# Mutating a minibinder against a BON domain-containing protein

A tyrosine projects from a strand of the target, a BON domain-containing protein from the Cyanobacteriota/Melainabacteria group. That strand, a neighbouring helix and several polar loops formed the site for a 74-residue minibinder.

Target sequence: MSWLKRLFGLDRPKNAPSFSTQPQPQAQAGATTQQIPPERLGLNGEYDQSGLAKRVALAFDQDPTLDDIDTLYVAQTGSTVVLKGRVPDQQILNKMVSIARGVHGATSVETNQVTIG

Starting binder: SYIDVKIDKTDKGNYWVFIKVEGDDGKNVFILFKIKDIENYDVDKADFDFNITEEEEKEIKEKVKEAIKEVLSQ

Here is the predicted structure of the unmutated complex.
Amino acid sequence: MSWLKRLFGLDRPKNAPSFSTQPQPQAQAGATTQQIPPERLGLNGEYDQSGLAKRVALAFDQDPTLDDIDTLYVAQTGSTVVLKGRVPDQQILNKMVSIARGVHGATSVETNQVTIG
Amino acid sequence: SYIDVKIDKTDKGNYWVFIKVEGDDGKNVFILFKIKDIENYDVDKADFDFNITEEEEKEIKEKVKEAIKEVLSQ
């Protein structure tokens, strides 16, 4: 898990709460939502150009009905999520689209290159 | 253009592939996908056409193949 947490930011350092005694640059870096566009917000609150794509992929991997699917690509261009590939049925696709649209920073989700079956 | 490929193994025994494509026009595309059976994954059947050039897609496939070989050689 540690490699995946570091790649996707799942294993965040717990030193952010220490800011309560003294404002620290790490608190600003971890809470820099004022300067980070939503689609560039990384898994640990850092600036990450691919943050939207990683957060969508993480949401799919954490869903037990979706984590078995390995025929779908998740891509990001700007604030657009592009889904491409194959899903087993329309219900799964609808769920993936709903999840992707709900990820902070997603302004569009494209599915024109997704096939059912 | 510039292409970077990374593969990492999950605790579940799956692999995630991360691809960064820095286009000549300054536009970047980020692609993620999961491989559950890395020993039998057919990179040549993968479709990486995300409005990138044919040369970029070929380089992506070459780099993914190299990354898989490195993982399997460990």

All structures and binding outcomes here were predicted by computation, and none was measured.

Initially, the binder's third strand paired with the target through backbone hydrogen bonds, from binder Phe30 to target Gln76 and binder Leu32 to target Val74. Binder Ile31, Phe33, Phe48 and Phe50 surrounded the tyrosine, target Tyr73. Each mutant was made from, and compared with, the best binder so far, called the parent sequence.

## 1. p.Val29Pro, p.Phe48Ser

Binder Val29, in the third strand, grazed target Gln76, while loop residue Phe48 rested against target Tyr73. Carrying these mutations, the binder was predicted to attach far less firmly. Ser48 made no steady contact, Pro29 still only grazed Gln76, and the pose shifted. Removing an aromatic partner of Tyr73 probably hurt, as may placing proline, which lacks a backbone NH, in a strand.

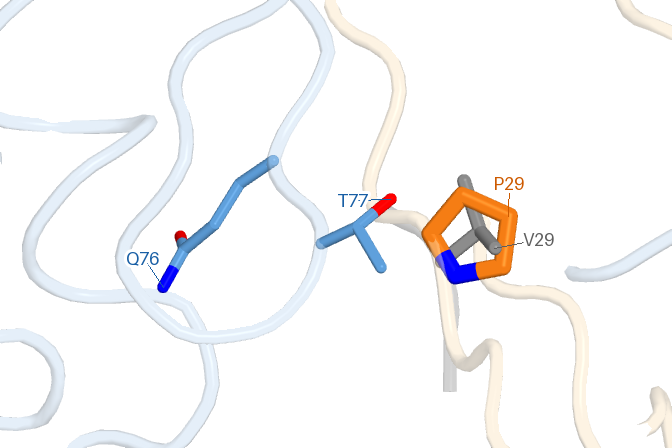
Binder p.Val29Pro near target Gln76 and Thr77, with the old side chain gray, the new one orange and target residues blue. In every panel, a dashed line is a polar contact in that particular model; some don't hold up in repeat predictions, and the text doesn't count them.

## 2. p.Lys6Arg, p.Phe30Glu

Binder Lys6, in the first strand, had no steady contact, and Phe30 lay against target Gln49, Ser50 and Gln76. Predicted binding showed a gain over the parent sequence, and both mutations were carried forward. Arg6 stayed clear of the target. Glu30 kept the old contacts, adding a salt bridge to target Arg40 and a hydrogen bond to Gln49. A carboxylate plausibly suited this polar patch better than a phenyl ring, though it was not tested alone.

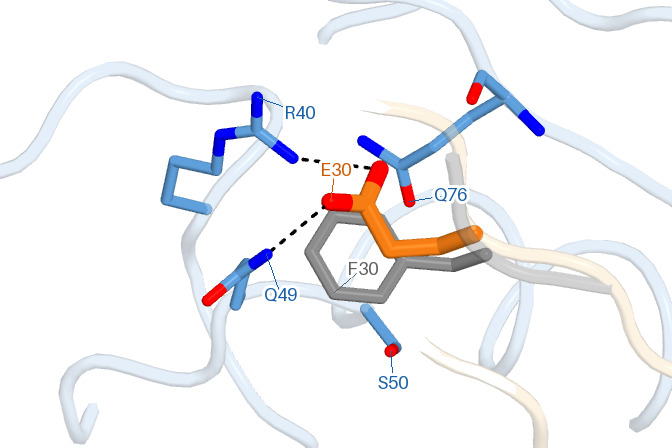
Binder p.Phe30Glu with target Arg40, Gln49, Ser50 and Gln76.

## 3. p.Ile31Leu, p.Phe48Trp, p.Phe50Trp

All three binder residues touched target Tyr73. Ile31 also met target Ala75, and Phe50 reached Ala75, Val82 and Lys84. The mutant was modelled to engage the target far less tightly than the parent sequence. Trp48 gained a hydrogen bond to Tyr73, but Leu31 kept only Ala75, Trp50 kept only Tyr73, and binder Glu30 lost its salt bridge. The larger rings may have fitted this surface poorly.

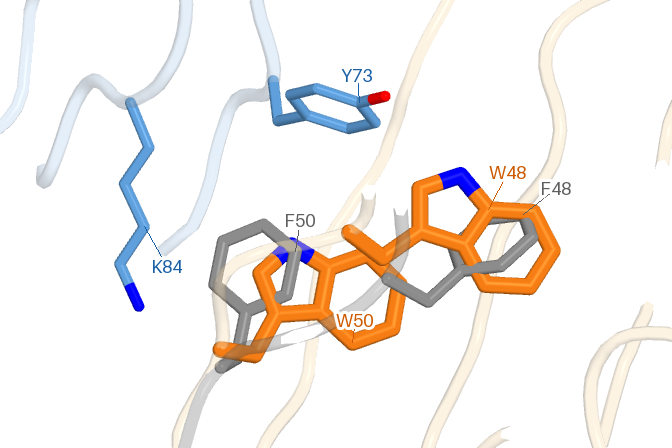
Binder p.Phe50Trp and p.Phe48Trp with target Tyr73 and Lys84, the old binder laid onto the new pose.

## 4. p.Lys20Thr, p.Lys36Asn, p.Asp49Tyr

Binder Lys20, in the second strand, touched target Gln49. In the binder's loops, Lys36 contacted target Asp68 and Asp70, and the Asp49 backbone bonded to target Lys84. Affinity was estimated to be far lower than that of the parent sequence. Thr20 only brushed the target, Asn36 bonded to Asp70 but lost Asp68, and Tyr49 kept the backbone bond. Removing a positive charge beside an acidic loop was one likely cost.

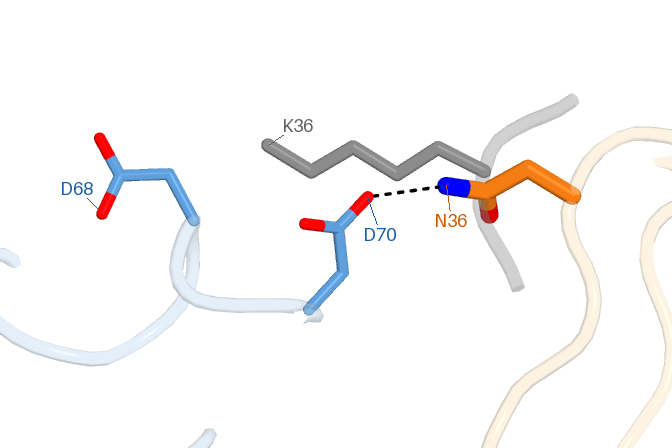
Binder p.Lys36Asn with target Asp68 and Asp70.

## 5. p.Glu22Thr, p.Glu30Lys, p.Phe50Leu

Binder Glu22, in the second strand, hydrogen-bonded to target Gln49, Glu30 paired with target Arg40, and Phe50 covered the patch beside target Tyr73. With these mutations, predictions left the parent sequence much the better binder. No reliable pose emerged, so contacts could not explain the result. Repulsion between Lys30 and Arg40 was one possibility.

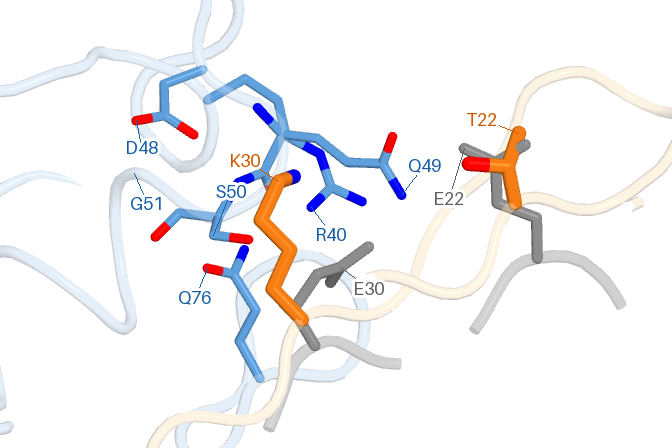
Binder p.Glu30Lys and p.Glu22Thr near target Arg40, Gln49 and Gln76, laid onto the parent's pose.

## 6. p.Glu22Asp, p.Leu32Thr, p.Phe50Val

Binder Glu22 bonded to target Gln49, Leu32 leaned on target helix residues Ala53 and Lys54, and Phe50 extended to target Lys84. Carrying these shorter side chains, the binder was expected to attach less firmly. Asp22 kept its bond, Thr32 traded Lys54 for target Ala57, and Val50 no longer reached Lys84. Reduced hydrophobic coverage was a plausible cause.

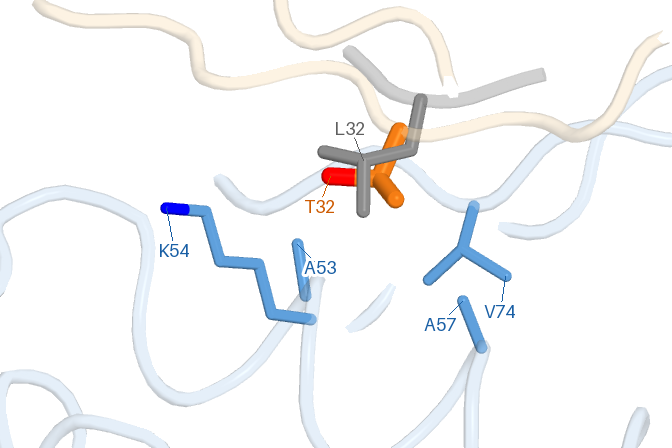
Binder p.Leu32Thr with target Ala53, Lys54, Ala57 and Val74.

## 7. p.Lys9Phe, p.Glu30Lys, p.Phe33Leu

Binder Lys9, in the first strand, lacked a steady contact, Glu30 bridged to target Arg40, and Phe33 touched target Tyr73. Computed binding showed a large loss relative to the parent sequence. Phe9 grazed target Leu7, and Leu33 kept Tyr73 while adding target Thr71. Lys30 retained the strand pairing but lost the salt bridge and the hydrogen bond to target Gln49, making charge reversal the likeliest cause.

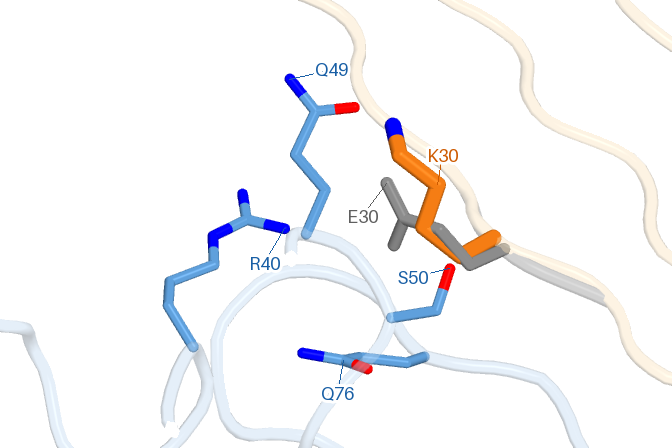
Binder p.Glu30Lys with target Arg40, Gln49, Ser50 and Gln76.

## 8. p.Thr10Phe, p.Glu30Ser, p.Ala46Ile

Binder Thr10, in the first strand, touched target Trp3, Glu30 held target Arg40 and Gln49, and loop residue Ala46 skimmed target Tyr73. The mutant was predicted to engage far less tightly than the parent sequence. Phe10 kept Trp3, and Ile46 settled against Tyr73. Ser30 hydrogen-bonded to target Ser50 but, short and uncharged, lost both Arg40 and Gln49. The added packing apparently did not compensate.

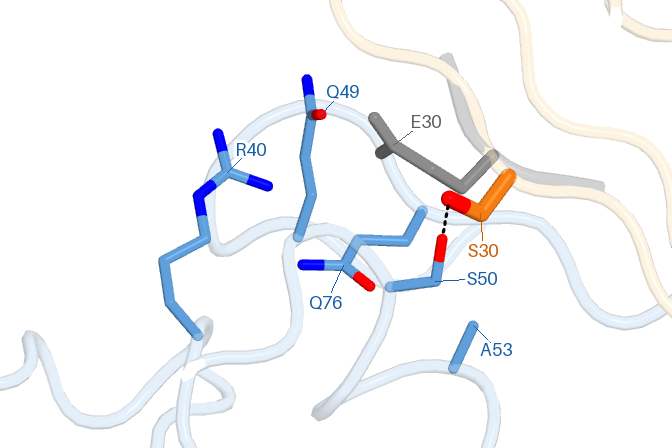
Binder p.Glu30Ser with target Arg40, Gln49, Ser50 and Gln76.

## 9. p.Lys9Arg, p.Lys12Tyr, p.Ala46Gly

Binder Lys9 had no steady partner, loop residue Lys12 formed a salt bridge with target Asp67, and Ala46 skimmed target Tyr73. Affinity was estimated to be higher than that of the parent sequence, and all three mutations were carried forward. Neither Arg9 nor Tyr12 made a steady contact, and Gly46 still only skimmed Tyr73. With a salt bridge lost and none gained, the contacts did not explain the improvement.

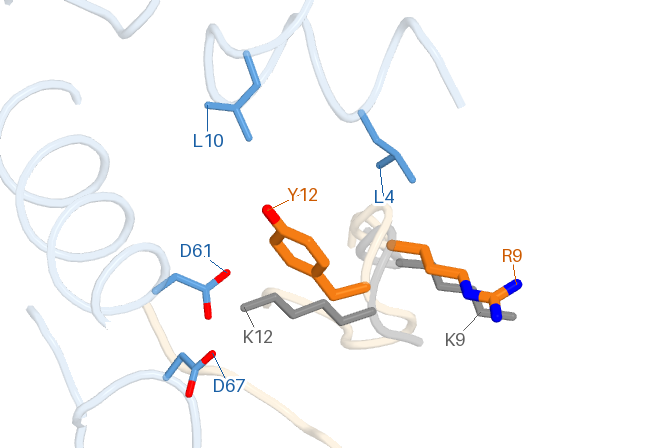
Binder p.Lys12Tyr and p.Lys9Arg near target Leu4, Leu10, Asp61 and Asp67.

## 10. p.Arg9Lys, p.Asp11Pro, p.Glu30Tyr

Binder Arg9 had no steady contact, loop residue Asp11 brushed target Met1, and Glu30 paired with target Arg40. After these mutations, the parent sequence was computed to be the better binder by far. Lys9 and Pro11 made no steady contacts. Tyr30 preserved the hydrogen bond to target Gln49 but not the salt bridge, suggesting that hydrogen bonding could not replace the charge. Proline may also have strained the loop.

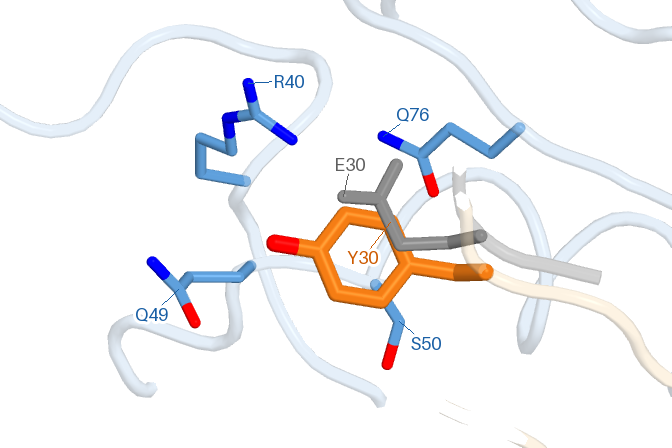
Binder p.Glu30Tyr with target Arg40, Gln49, Ser50 and Gln76.

## 11. p.Asp11Glu, p.Phe33Leu, p.Asp47Glu

Binder Asp11 brushed target Met1, and Phe33 touched target Tyr73. Loop residue Asp47 bonded to Tyr73 through its backbone and formed a salt bridge with target Lys84. Carrying these mutations, the binder was modelled to attach less firmly. Glu11 lay closer against Met1, while Leu33 and Glu47 kept their partners. The mutated positions offered no clear explanation, although binder Glu30 lost its bridge to target Arg40.

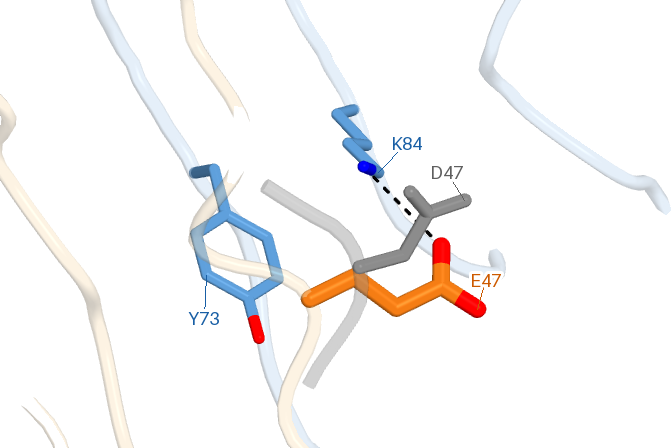
Binder p.Asp47Glu with target Tyr73 and Lys84.

## 12. p.Asp8Tyr, p.Glu30Gln, p.Leu32Phe

Binder Asp8, in the first strand, touched target Leu7, Glu30 held target Arg40 and Gln76, and Leu32 met the target helix. Predicted binding showed a large loss relative to the parent sequence. Tyr8 contacted target Phe8, and Phe32 spread further along the helix. Gln30 lost both the salt bridge and the backbone bond to Gln76. The missing charge, or a bulky ring prying the strands apart, could have been responsible.

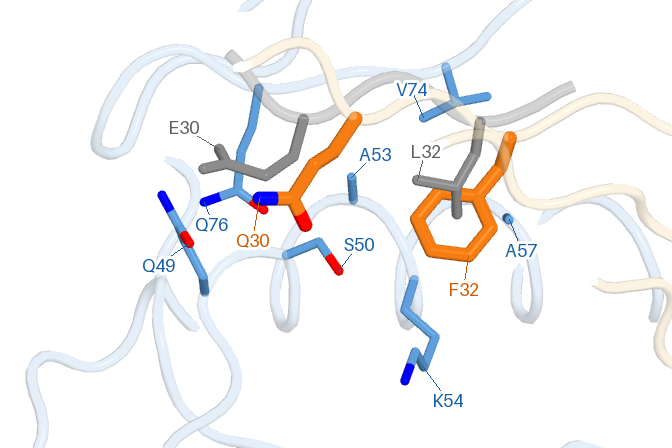
Binder p.Leu32Phe and p.Glu30Gln with target Gln49, Ala53, Lys54, Ala57 and Gln76.

## 13. p.Tyr12Lys, p.Phe18Asp, p.Leu32Ile

Binder Tyr12 had no steady contact. Phe18, in the second strand, lay against target Phe8 and Lys54, and Leu32 touched target Ala53 and Lys54. The mutant was predicted to engage more tightly than the parent sequence, and all three mutations were carried forward.

Lys12 restored the salt bridge to target Asp67, and Ile32, a good strand former, added target Ala57. Asp18 paired with Lys54 and hydrogen-bonded to target Ser50, while binder Lys20 gained bonds to target Asp48 and Ser50. This charge network probably outweighed the like charges nearby (Asp18 with Asp48, Lys20 with Lys54), though no mutation was isolated.

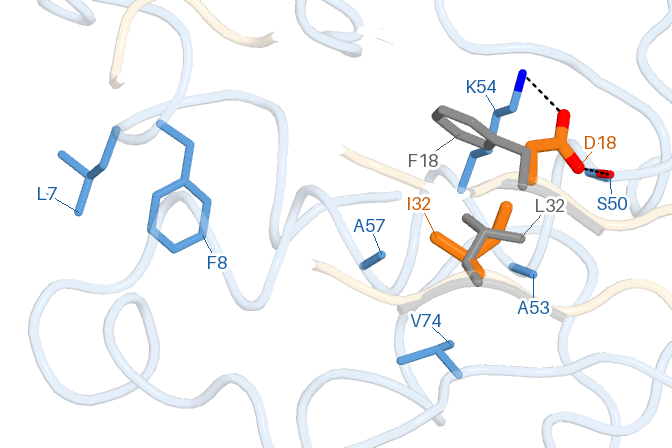
Binder p.Leu32Ile and p.Phe18Asp with target Ser50, Ala53, Lys54 and Ala57.

## 14. p.Val29Leu, p.Asp47Phe

Binder Val29 rested on target Thr77, and Asp47 paired with target Lys84. Affinity was estimated to be far lower than that of the parent sequence. Leu29 left Thr77, and Phe47 still touched Lys84 but could form no salt bridge. Either loss might have contributed.

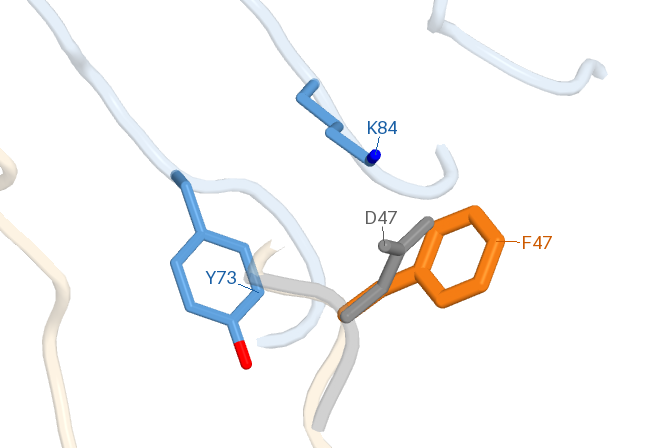
Binder p.Asp47Phe with target Tyr73 and Lys84, the old binder laid onto the new pose.

## 15. p.Val29Gln, p.Glu30Leu

Binder Val29 touched target Thr77, and Glu30 bonded to target Arg40 and Gln49. With these mutations, the parent sequence was expected to remain much the better binder. Gln29 made no steady contact, and Leu30 kept the packing and strand pairing without either side-chain bond. Filling the space at position 30 seemed insufficient.

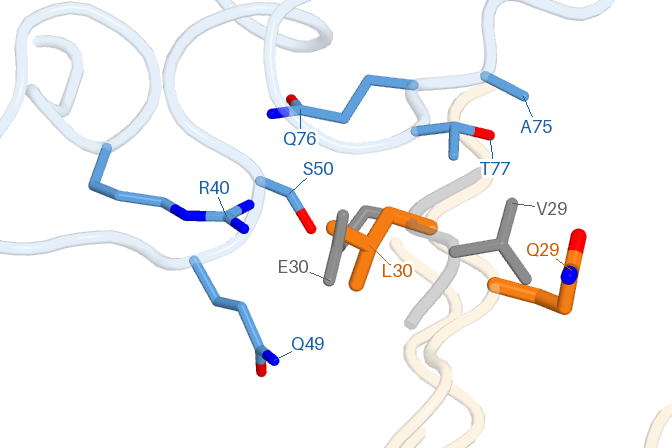
Binder p.Glu30Leu and p.Val29Gln with target Arg40, Gln49, Gln76 and Thr77.

## 16. p.Lys12Leu, p.Glu22Tyr, p.Phe33Tyr

Binder Lys12 paired with target Asp67, Glu22 grazed target Gln49, and Phe33 met target Tyr73. Carrying these mutations, the binder was predicted to attach far less firmly. It could not be placed with confidence, leaving the cause unresolved. Losing the Lys12 bridge was a weak explanation alone, since mutant 9 had improved without it.

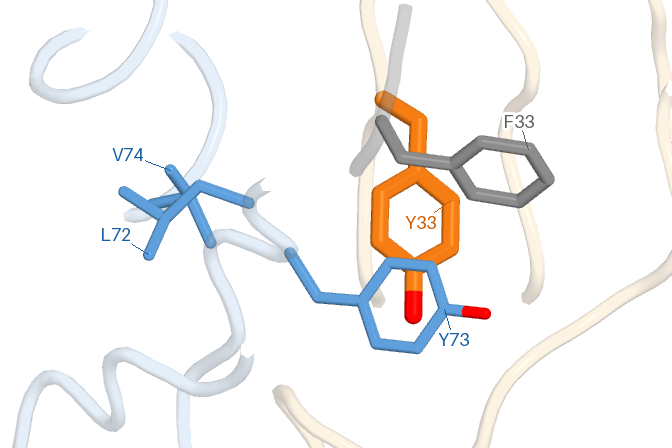
Binder p.Phe33Tyr near target Leu72, Tyr73 and Val74, laid onto the parent's pose.

## 17. p.Ile31Met, p.Ile32Thr, p.Phe33Met

Binder Ile31 and Phe33 flanked target Tyr73, while Ile32 faced the target helix. Computed binding showed a large loss relative to the parent sequence. No dependable pose was obtained. Flexible methionines and a polar threonine may have weakened both faces of the pairing strand.

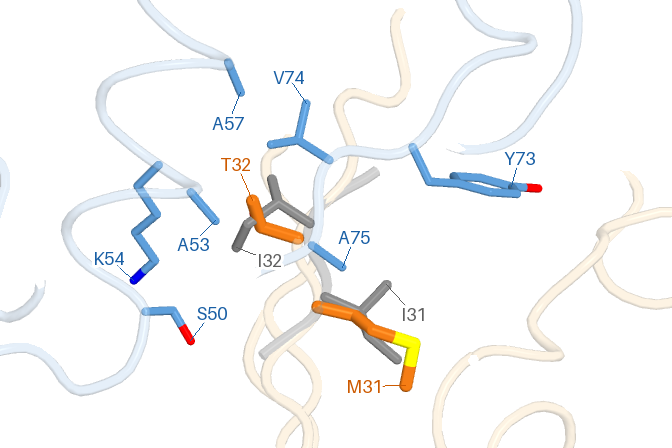
Binder p.Ile32Thr and p.Ile31Met with target Ala53, Ala57, Tyr73 and Ala75.

## 18. p.Asp11Tyr, p.Lys20Glu, p.Glu30Tyr

Binder Asp11 grazed target Asn15, while Lys20 and Glu30 formed salt bridges with target Asp48 and Arg40, respectively. The mutant was modelled to engage less tightly than the parent sequence. Tyr11 reached target Leu4, but both bridges disappeared, and binder Asp18 lost its hydrogen bond to target Ser50. Disruption of the charge network was the probable cost.

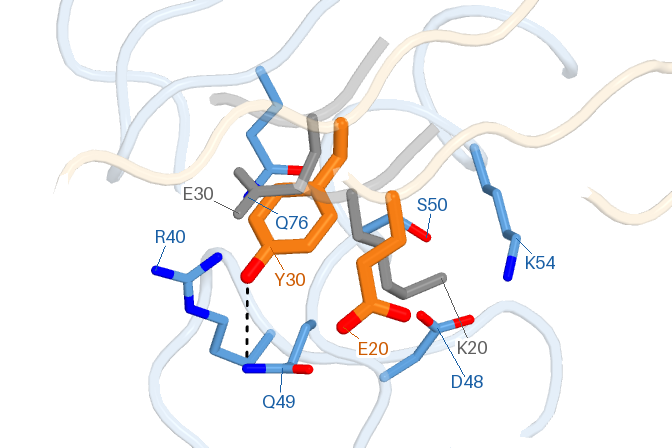
Binder p.Glu30Tyr and p.Lys20Glu with target Arg40, Asp48, Gln49 and Ser50.

## The best design and what the target favored

Mutant 13 was the best overall, predicted to bind far better than the starting binder and with a confidently modelled interface. It carried p.Lys6Arg, p.Lys9Arg, p.Phe18Asp, p.Phe30Glu, p.Leu32Ile and p.Ala46Gly.

Final binder: SYIDVRIDRTDKGNYWVDIKVEGDDGKNVEIIFKIKDIENYDVDKGDFDFNITEEEEKEIKEKVKEAIKEVLSQ

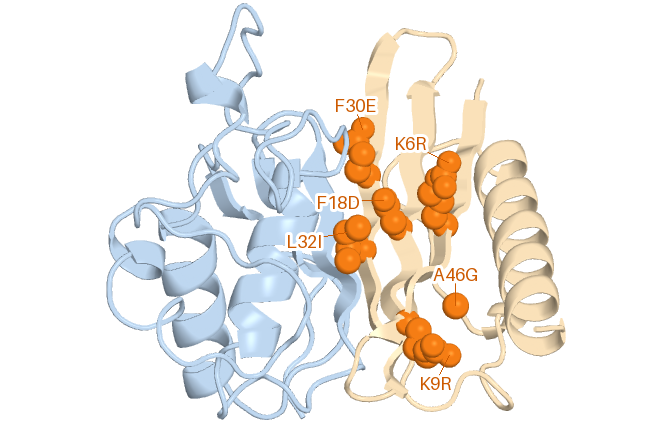
The final complex, with the target pale blue, the binder pale orange and side chains differing from the start as orange spheres.

Because mutations came in groups, preferences at single positions remained inferences. The predictions favored a binder strand paired with target Val74 and Gln76, with hydrophobic side chains on both faces. Binder Ile32 met the helix, while Ile31, Phe33, Phe48 and Phe50 enclosed target Tyr73, and compact Val29 rested on target Thr77. Binder Trp16 and Lys34 also contacted the helix but were never varied.

Around this core, the predictions favored complementary charges: binder Glu30 for target Arg40, Asp18 for target Lys54, Lys20 for target Asp48, Asp47 for target Lys84, and Lys36 beside target Asp68 and Asp70. The bridge from binder Lys12 appeared dispensable. They disfavored replacing Glu30 with neutral or positive residues, enlarging or shrinking the binder's rings around Tyr73, and putting proline in the pairing strand or threonine at its position 32.